# Redesigning a Nanobody Interface on a SufE Family Protein

The target is a SufE family protein from a Bacteroidia bacterium; the sequence shown may be one domain of it.

Target sequence: MQTIDEAQDGLIEEFGYLPDWLDRYQQLIDLARTLPAPPESLHRDENLIKGCQSRVWISCEEKGGALHFCVDSDAIITKGIAALLVKILDGHTPEEVAHANLYVIDRIGLKENLSPTRANGLLAMLDRIRECATSRLASHLKS

Starting nanobody, numbered sequentially along the chain: QVQLVESGGGLVQPGRSLRLSCAASGYDISDSIAAWYRQAPGKQRELVASIVDDEILGYADSVKGRFTISRDNGKNTVYLQMNSLKPEDTAVYYCNVGPRKYWGQGTQVTVSS

Modelled complex:
Amino acid sequence: MQTIDEAQDGLIEEFGYLPDWLDRYQQLIDLARTLPAPPESLHRDENLIKGCQSRVWISCEEKGGALHFCVDSDAIITKGIAALLVKILDGHTPEEVAHANLYVIDRIGLKENLSPTRANGLLAMLDRIRECATSRLASHLKS
Amino acid sequence: QVQLVESGGGLVQPGRSLRLSCAASGYDISDSIAAWYRQAPGKQRELVASIVDDEILGYADSVKGRFTISRDNGKNTVYLQMNSLKPEDTAVYYCNVGPRKYWGQGTQVTVSS
Repeated sequence: MQTIDEAQDGLIEEFGYLPDWLDRYQQLIDLARTLPAPPESLHRDENLIKGCQSRVWISCEEKGGALHFCVDSDAIITKGIAALLVKILDGHTPEEVAHANLYVIDRIGLKENLSPTRANGLLAMLDRIRECATSRLASHLKS
Repeated sequence: QVQLVESGGGLVQPGRSLRLSCAASGYDISDSIAAWYRQAPGKQRELVASIVDDEILGYADSVKGRFTISRDNGKNTVYLQMNSLKPEDTAVYYCNVGPRKYWGQGTQVTVSS
């Protein structure tokens, strides 16, 4: 299994071959297409991310000490951003996810090249993912 | 089979407007980046405008404020509204969907007095 840093480094390399932001946007769309079909239970209001202009659903669960994420969106670029985050973070422990340094975001220029609404959506998705991880860590400490 | 068919080009006087259309068949454009490129004689093809979803990704500096890209997913069509045309806008205009993937055959725009 790749580490979080290995997954980020692989994505930085892939995006590095795409110097034009039009090509990088298409790469995000292609990532969205790799996502498995979402379960019907994902499209519940409790899974909606607040602060996104488009609808974005994220759920997470812990199996065998690792976090697993389901994501979907009605906007293709936003779905691609979610797919990028899942590709990096899925299958890692709550501690690893909570403390992850996601330098890929700066290295591939996501914040600078996304519209303000999409950049805010990215931050909201990150907040939700970190909330899931930290809540699981809090649960572990009580046991 | 995928086809992109551009239309709406022609000969116009400076200061006038044209609206280019790119009708797609065999491919649903709603899931892809759509773009207009142009190529003037003796020059390389350049990106003019691009759009994904309802968001315009950008315009070439030479056309900002004059050109507007849009799409109508119900008609599976991408548009370029070209206002205040100048002689330097003379080129063959190409529709592109899915960068470097599908291209139209081009429509000639000539701006001349």

Every structure and every binding effect described here was computed, not measured in a laboratory.

## CDR1 and CDR2: positions 33, 55 and 31

The first round tested I33H, a change in CDR1 of the binder. It was predicted to bind far worse than the reference, which was still the starting design. In the reference, I33 nestled against L22, Y25, Q26 and I29, all on a helix of the target. With H33 the model settled on no placement it could trust, so the new contacts cannot be read. A likely reason is polarity: histidine is more polar than isoleucine and probably suits this largely nonpolar patch less well. The reference did not change.

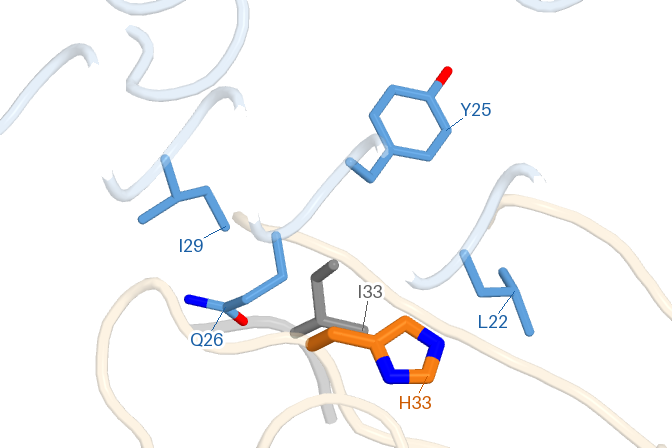
Close-up of I33H, with the old side chain in gray, the new one in orange and the target's L22, Y25, Q26 and I29 in blue. In every panel, a dashed line is a polar contact in that particular model; the description keeps to bonds found in a majority of the models.

The next round moved to CDR2 with E55K. The change was predicted to destabilize the complex relative to the reference. E55 had faced the target's R118, forming a salt bridge and packing against it, and had also hydrogen-bonded to S115. K55 gave no reliable pose. The probable problem is charge: lysine and R118 are both positive, so an attraction would have become a repulsion. The starting design remained the reference.

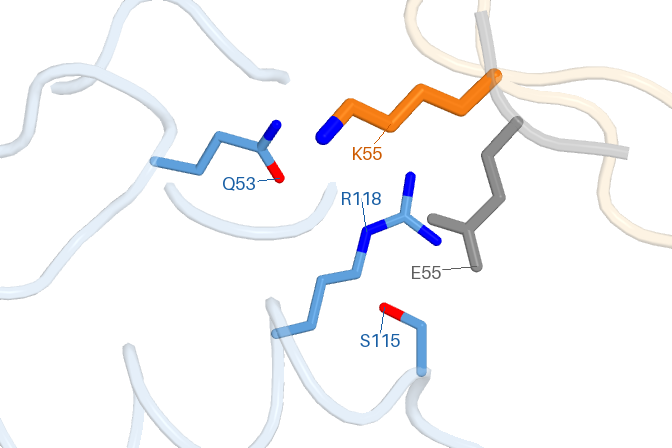
Close-up of E55K, with the target's Q53, S115 and R118 drawn.

Position 33 came up again with I33W, which was computed to be unfavorable against the reference. The isoleucine's contacts with L22, Y25, Q26 and I29 were again the ones at stake, and again the model offered no dependable arrangement to replace them. Tryptophan is hydrophobic, so polarity is a poor explanation here. Its size is a better candidate, since the side chain is much bulkier than isoleucine and may not have fitted the same space. The reference was kept.

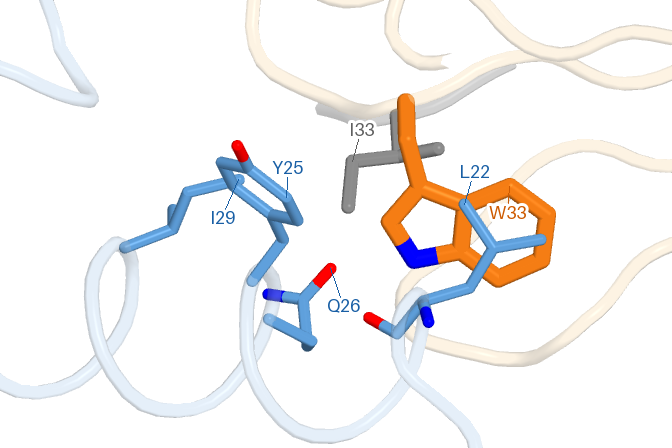
Close-up of I33W, with the target's L22, Y25, Q26 and I29 drawn.

D31F, also in CDR1, scored about level with the reference. In the reference, the backbone of D31 hydrogen-bonded to the target's R33. In the new model that bond was gone, and the ring of F31 lay against R33 instead. Nearby, the backbone of I33 gained a hydrogen bond to Q26. One kind of contact with R33 seems to have been exchanged for another, with no net benefit predicted. The change was not carried forward.

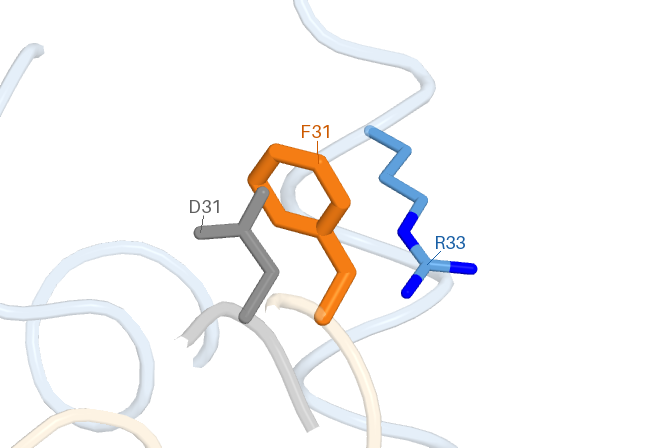
Close-up of D31F, with the target's R33 drawn.

E55L put a nonpolar side chain where the acid had been, and it scored below the reference. The salt bridge and packing with R118 and the hydrogen bond to S115 belonged to the old glutamate; for L55 no trustworthy pose emerged. Leucine is close to glutamate in size but has neither charge nor hydrogen-bonding groups, so it probably left R118 without a partner. The reference stood.

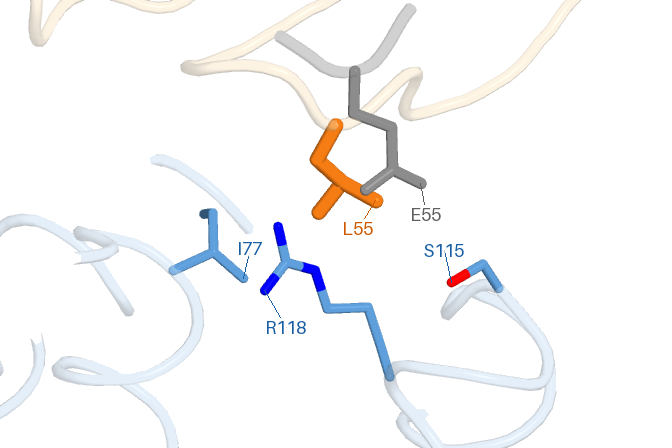
Close-up of E55L, with the target's I77, S115 and R118 drawn.

D31Y returned to CDR1 and was predicted to bind about as well as the reference, no better and no worse. Its contact list nevertheless grew. Y31 packed against R33 and I76, and its backbone hydrogen-bonded to Q26 rather than R33. Elsewhere in the binder, S32 and the backbone of I33 each gained a hydrogen bond to Q26, and D53 gained one to the backbone of I77. Against that, I33 lost its packing on I29. The contacts alone do not explain why these gains brought no predicted improvement. It is a useful reminder that a longer contact list is not the same as a better score. The reference was unchanged.

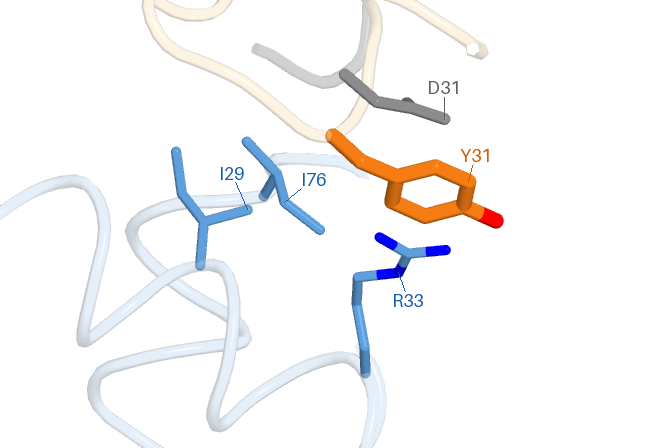
Close-up of D31Y, with the target's I29, R33 and I76 drawn.

## Across CDR2: positions 53, 57, 50 and 55

D53I replaced an acid in CDR2 with a nonpolar residue, and the result was computed to be neutral against the reference. D53 had formed a salt bridge with R118. I53 instead packed on I76, a nonpolar residue on a target helix. In CDR1, the backbone of D31 lost its hydrogen bond to R33, while the backbone of I33 gained one to Q26. The new hydrophobic contact may have roughly paid for the lost charge pair. The starting design stayed in place as the reference.

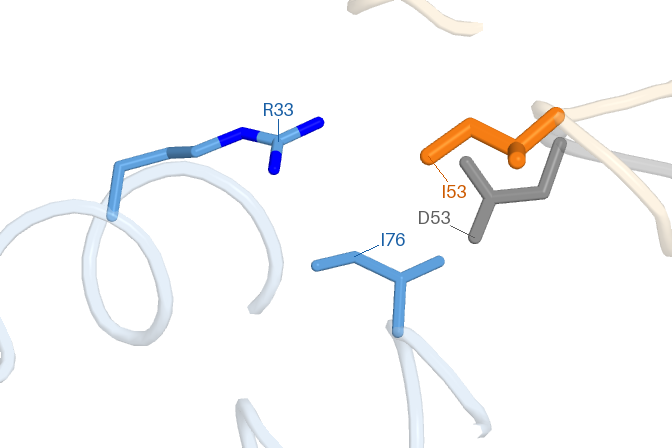
Close-up of D53I, with the old binder laid onto the new pose and the target's R33 and I76 drawn.

L57F, at the far end of CDR2, also scored level with the reference. L57 had packed on the target's Y25. The larger F57 made no lasting contact with the target, but its neighbor I56 packed on Y25 instead. That substitution by a neighbor may be why the prediction barely moved. The change was set aside.

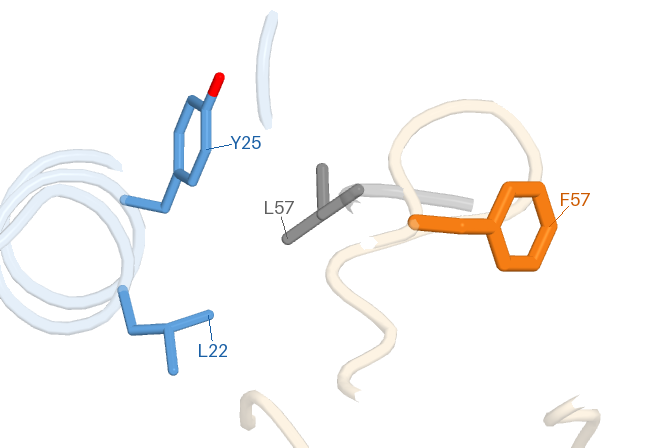
Close-up of L57F, with the target's L22 and Y25 drawn.

S50E changed a small residue at the start of CDR2, and it was predicted to bind worse than the reference. S50 had sat against L22, a hydrophobic residue on the target helix. E50 produced no pose firm enough to interpret. Glutamate is both larger than serine and charged, and either property could be unwelcome beside L22; this change alone cannot separate them. The reference held.

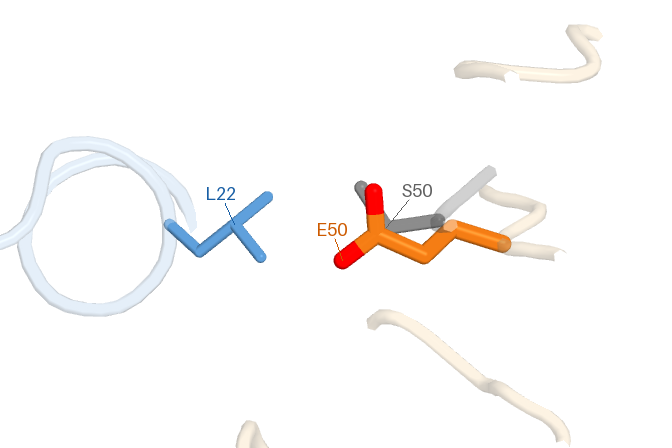
Close-up of S50E, with the target's L22 drawn.

E55T tried a small, polar, uncharged side chain opposite R118. The change was computed to be neither favorable nor unfavorable against the reference. The salt bridge went, as did the hydrogen bond to S115, but T55 still packed on R118 and hydrogen-bonded to it. Keeping a polar partner for R118 may have been enough to hold the score, even without a full negative charge. The change was not adopted.

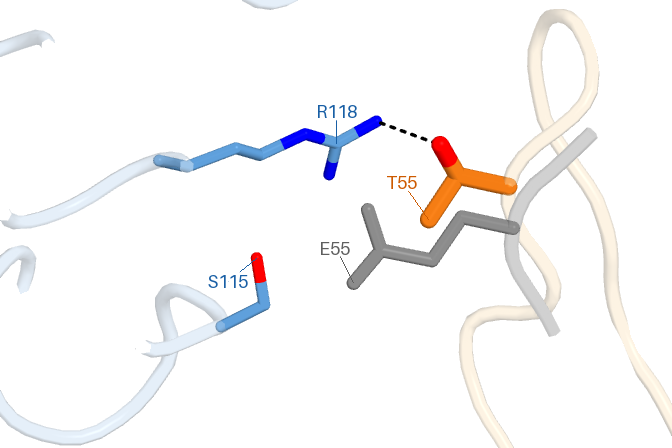
Close-up of E55T, with the target's S115 and R118 drawn.

E55I followed at the same position and was predicted to destabilize the complex strongly relative to the reference. The glutamate's contacts with R118 and S115 had no readable replacement, because the model was not confident of where the binder sat. Isoleucine, unlike threonine, cannot offer R118 a hydrogen bond from its side chain, which plausibly accounts for the loss. The reference stayed put.

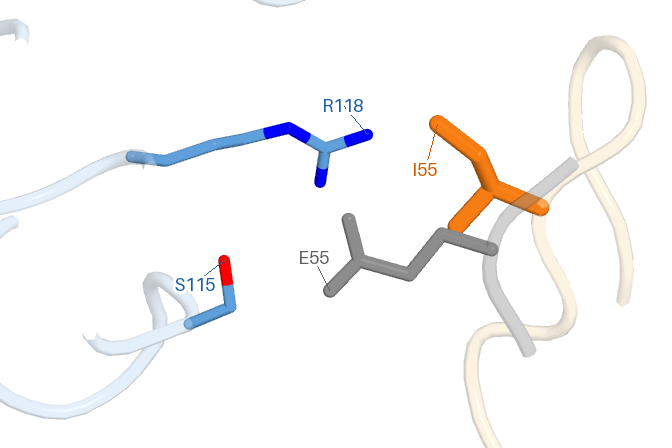
Close-up of E55I, with the target's S115 and R118 drawn.

E55R placed an arginine opposite the target's own arginine, and it scored below the reference. The salt bridge to R118 could not survive the swap, and the predicted pose was too uncertain to show what R55 did instead. As with lysine, like charges facing each other are the likely cause. The reference was retained.

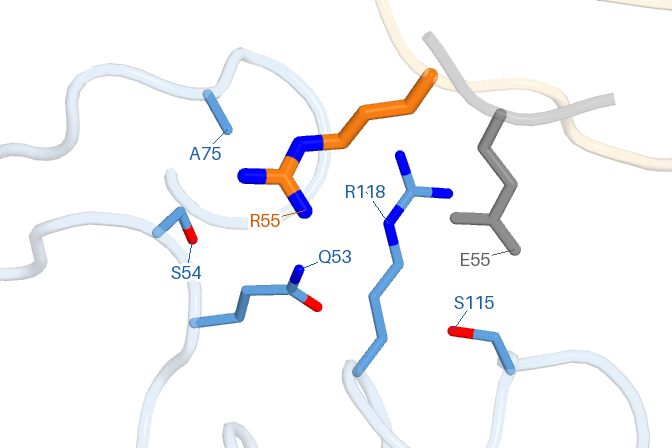
Close-up of E55R, with the target's Q53, S54, A75, S115 and R118 drawn.

S50V was the next change beside L22, and it too was predicted to bind worse than the reference. Valine is hydrophobic, as L22 is, so one might have expected S50's modest packing to grow. Instead, no confident placement came out of the model. Valine carries no charge, so charge cannot be the whole story at this position; the extra bulk over serine is a more consistent suspect. The starting design was still the reference.

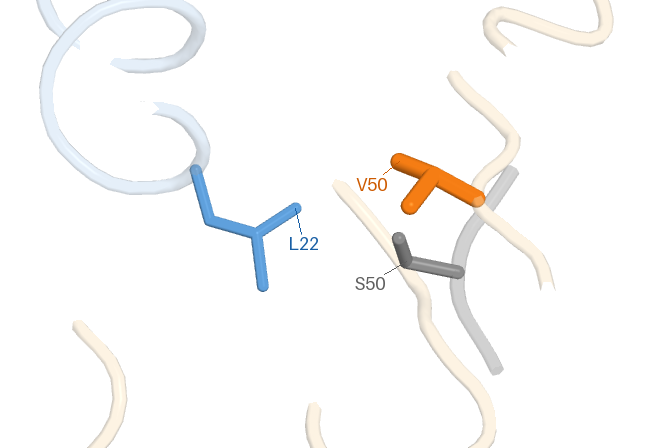
Close-up of S50V, with the target's L22 drawn.

## CDR3 and its CDR2 neighbors: positions 98, 53, 99 and 50

G98D gave a side chain to a glycine in CDR3, and it was predicted to bind better than the reference. G98 had hardly contacted Q26, whereas D98 packed on it. In CDR1, S32 gained a hydrogen bond to R33, and the backbone of I33 gained one to Q26. One feature looked unhelpful: D98 lay close to the target's D30, which has the same negative charge. The added contacts probably outweighed that repulsion. G98D was carried forward, and the design containing it became the reference.

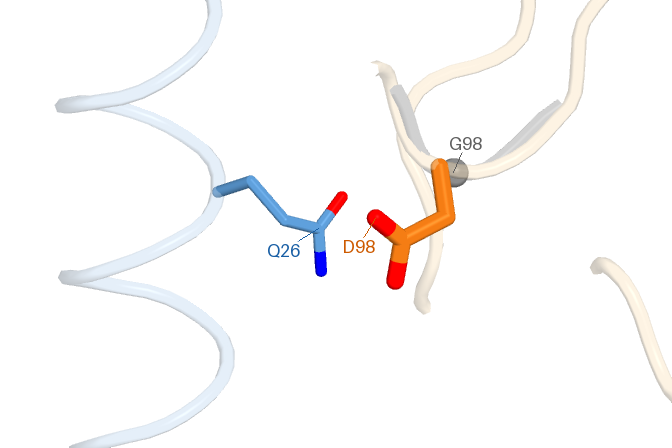
Close-up of G98D, with the target's Q26 drawn.

D53N, made on top of G98D, scored above the new reference. In that reference, D53 packed on I76 and its side chain hydrogen-bonded to the backbone of I76. N53 touched I76 only lightly, while the adjacent V52 picked up packing on the same residue. The change removes a negative charge and keeps a side chain of nearly the same size. Even so, the contacts at position 53 became thinner, so they do not explain the gain. D53N was kept, and the reference now held both changes.

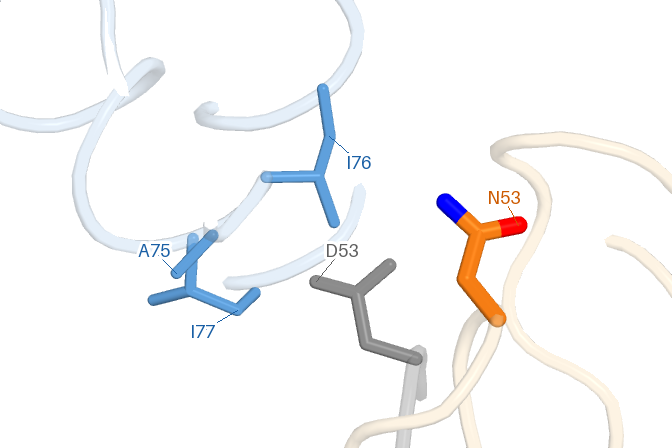
Close-up of D53N, with the target's A75, I76 and I77 drawn.

P99G stripped the side chain from a CDR3 residue and was predicted to bind worse than the reference. P99 had packed on L22, D23 and Q26. G99 kept only faint contact with D23 and Q26, and none was listed with L22. Next to it, R100 gained a salt bridge with D20, which evidently did not make up the difference in the prediction. The loss of packing surface is the simplest explanation. The reference remained the design with G98D and D53N.

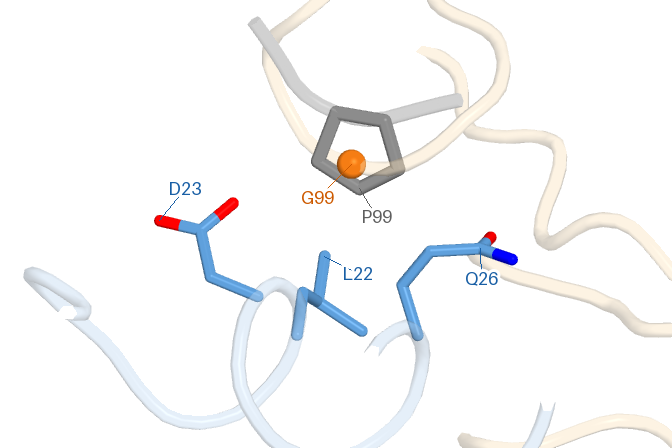
Close-up of P99G, with the target's L22, D23 and Q26 drawn.

S50L tested a larger hydrophobic residue against L22, and it was computed to be highly unfavorable relative to the reference. S50's packing on L22 gave way to a pose the model could not support. Leucine, like valine and glutamate before it, is bigger than serine, and the shared feature again points toward limited room. The reference was left alone.

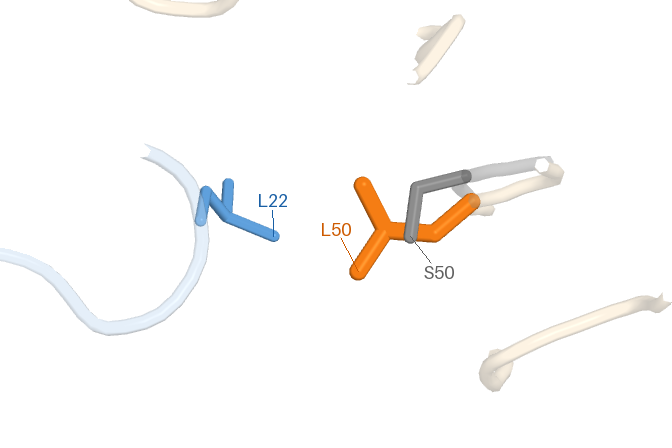
Close-up of S50L, with the target's L22 drawn.

P99H was predicted to stabilize the complex relative to the reference. H99 kept the packing on L22, D23 and Q26 that the proline had made. It also added a side-chain hydrogen bond to D23 and a backbone hydrogen bond to Q26. Other contacts shifted: N53 hydrogen-bonded to the backbone of I76, and D98 gave up its packing on Q26 for a salt bridge with R33. The backbone bond from I33 to Q26 and the packing of V52 on I76 were lost. Histidine can both pack and hydrogen-bond, which probably suits a spot that borders both L22 and the acidic D23. P99H joined the reference.

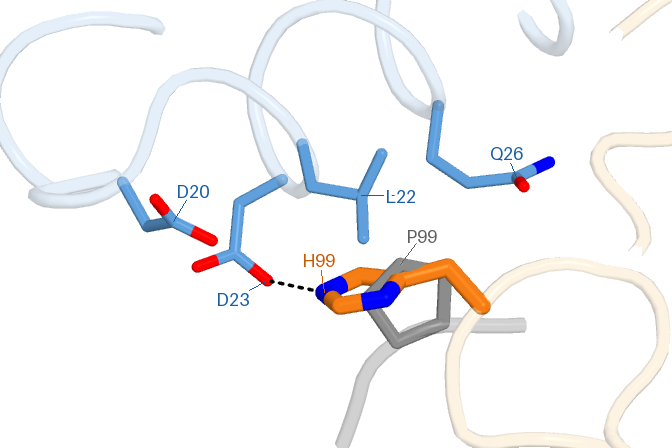
Close-up of P99H, with the target's D20, L22, D23 and Q26 drawn.

The best design overall was therefore the starting nanobody with G98D/D53N/P99H, predicted to bind far better than the start: QVQLVESGGGLVQPGRSLRLSCAASGYDISDSIAAWYRQAPGKQRELVASIVNDEILGYADSVKGRFTISRDNGKNTVYLQMNSLKPEDTAVYYCNVDHRKYWGQGTQVTVSS

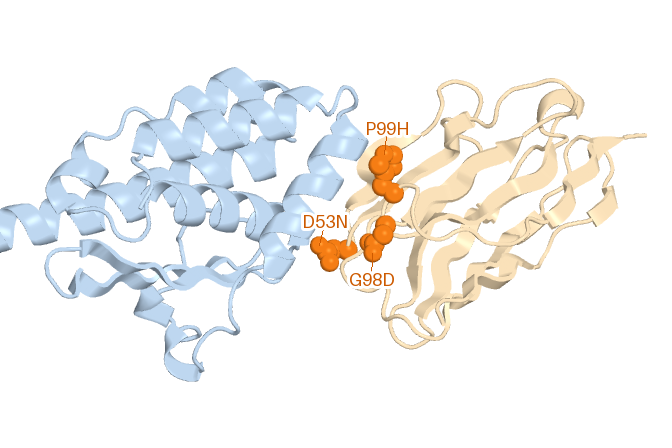
The whole final complex, with the target in pale blue, the binder in pale orange and the side chains that differ from the start shown as orange spheres.

## What this target wants from a binder

The predictions favor a binder that matches three neighboring features of the target: a helix face around L22, Y25, Q26 and I29, the charged residues D23 and R33, and the region around I76 and R118.

Position 33 carries the contact with the helix face. Isoleucine outscored both a polar histidine and a bulky tryptophan, so a medium-sized hydrophobic residue looks best, though only those two alternatives were tried. Position 50, beside L22, favors something small: glutamate, valine and leucine all scored worse than serine.

Position 55 should give R118 a polar partner. Glutamate and threonine scored alike, while lysine, arginine, leucine and isoleucine all fell below. Positive charge and purely nonpolar side chains are therefore best avoided there.

In CDR3, position 99 favors a side chain that can pack: glycine lost ground, proline was better, and histidine, which can also hydrogen-bond to D23, was better still. At position 98, aspartate beat glycine. In the final model it pairs with R33, but that salt bridge appeared only after P99H, so it cannot explain the original gain.

Position 53 favored asparagine over aspartate once G98D was present, for reasons the contacts leave open. Isoleucine there was neutral, but it was tested only in the starting design. Positions 31 and 57 were tolerant: aromatic replacements changed the contacts without changing the predicted binding much, so they offer less leverage than positions 33, 50, 55 and 99.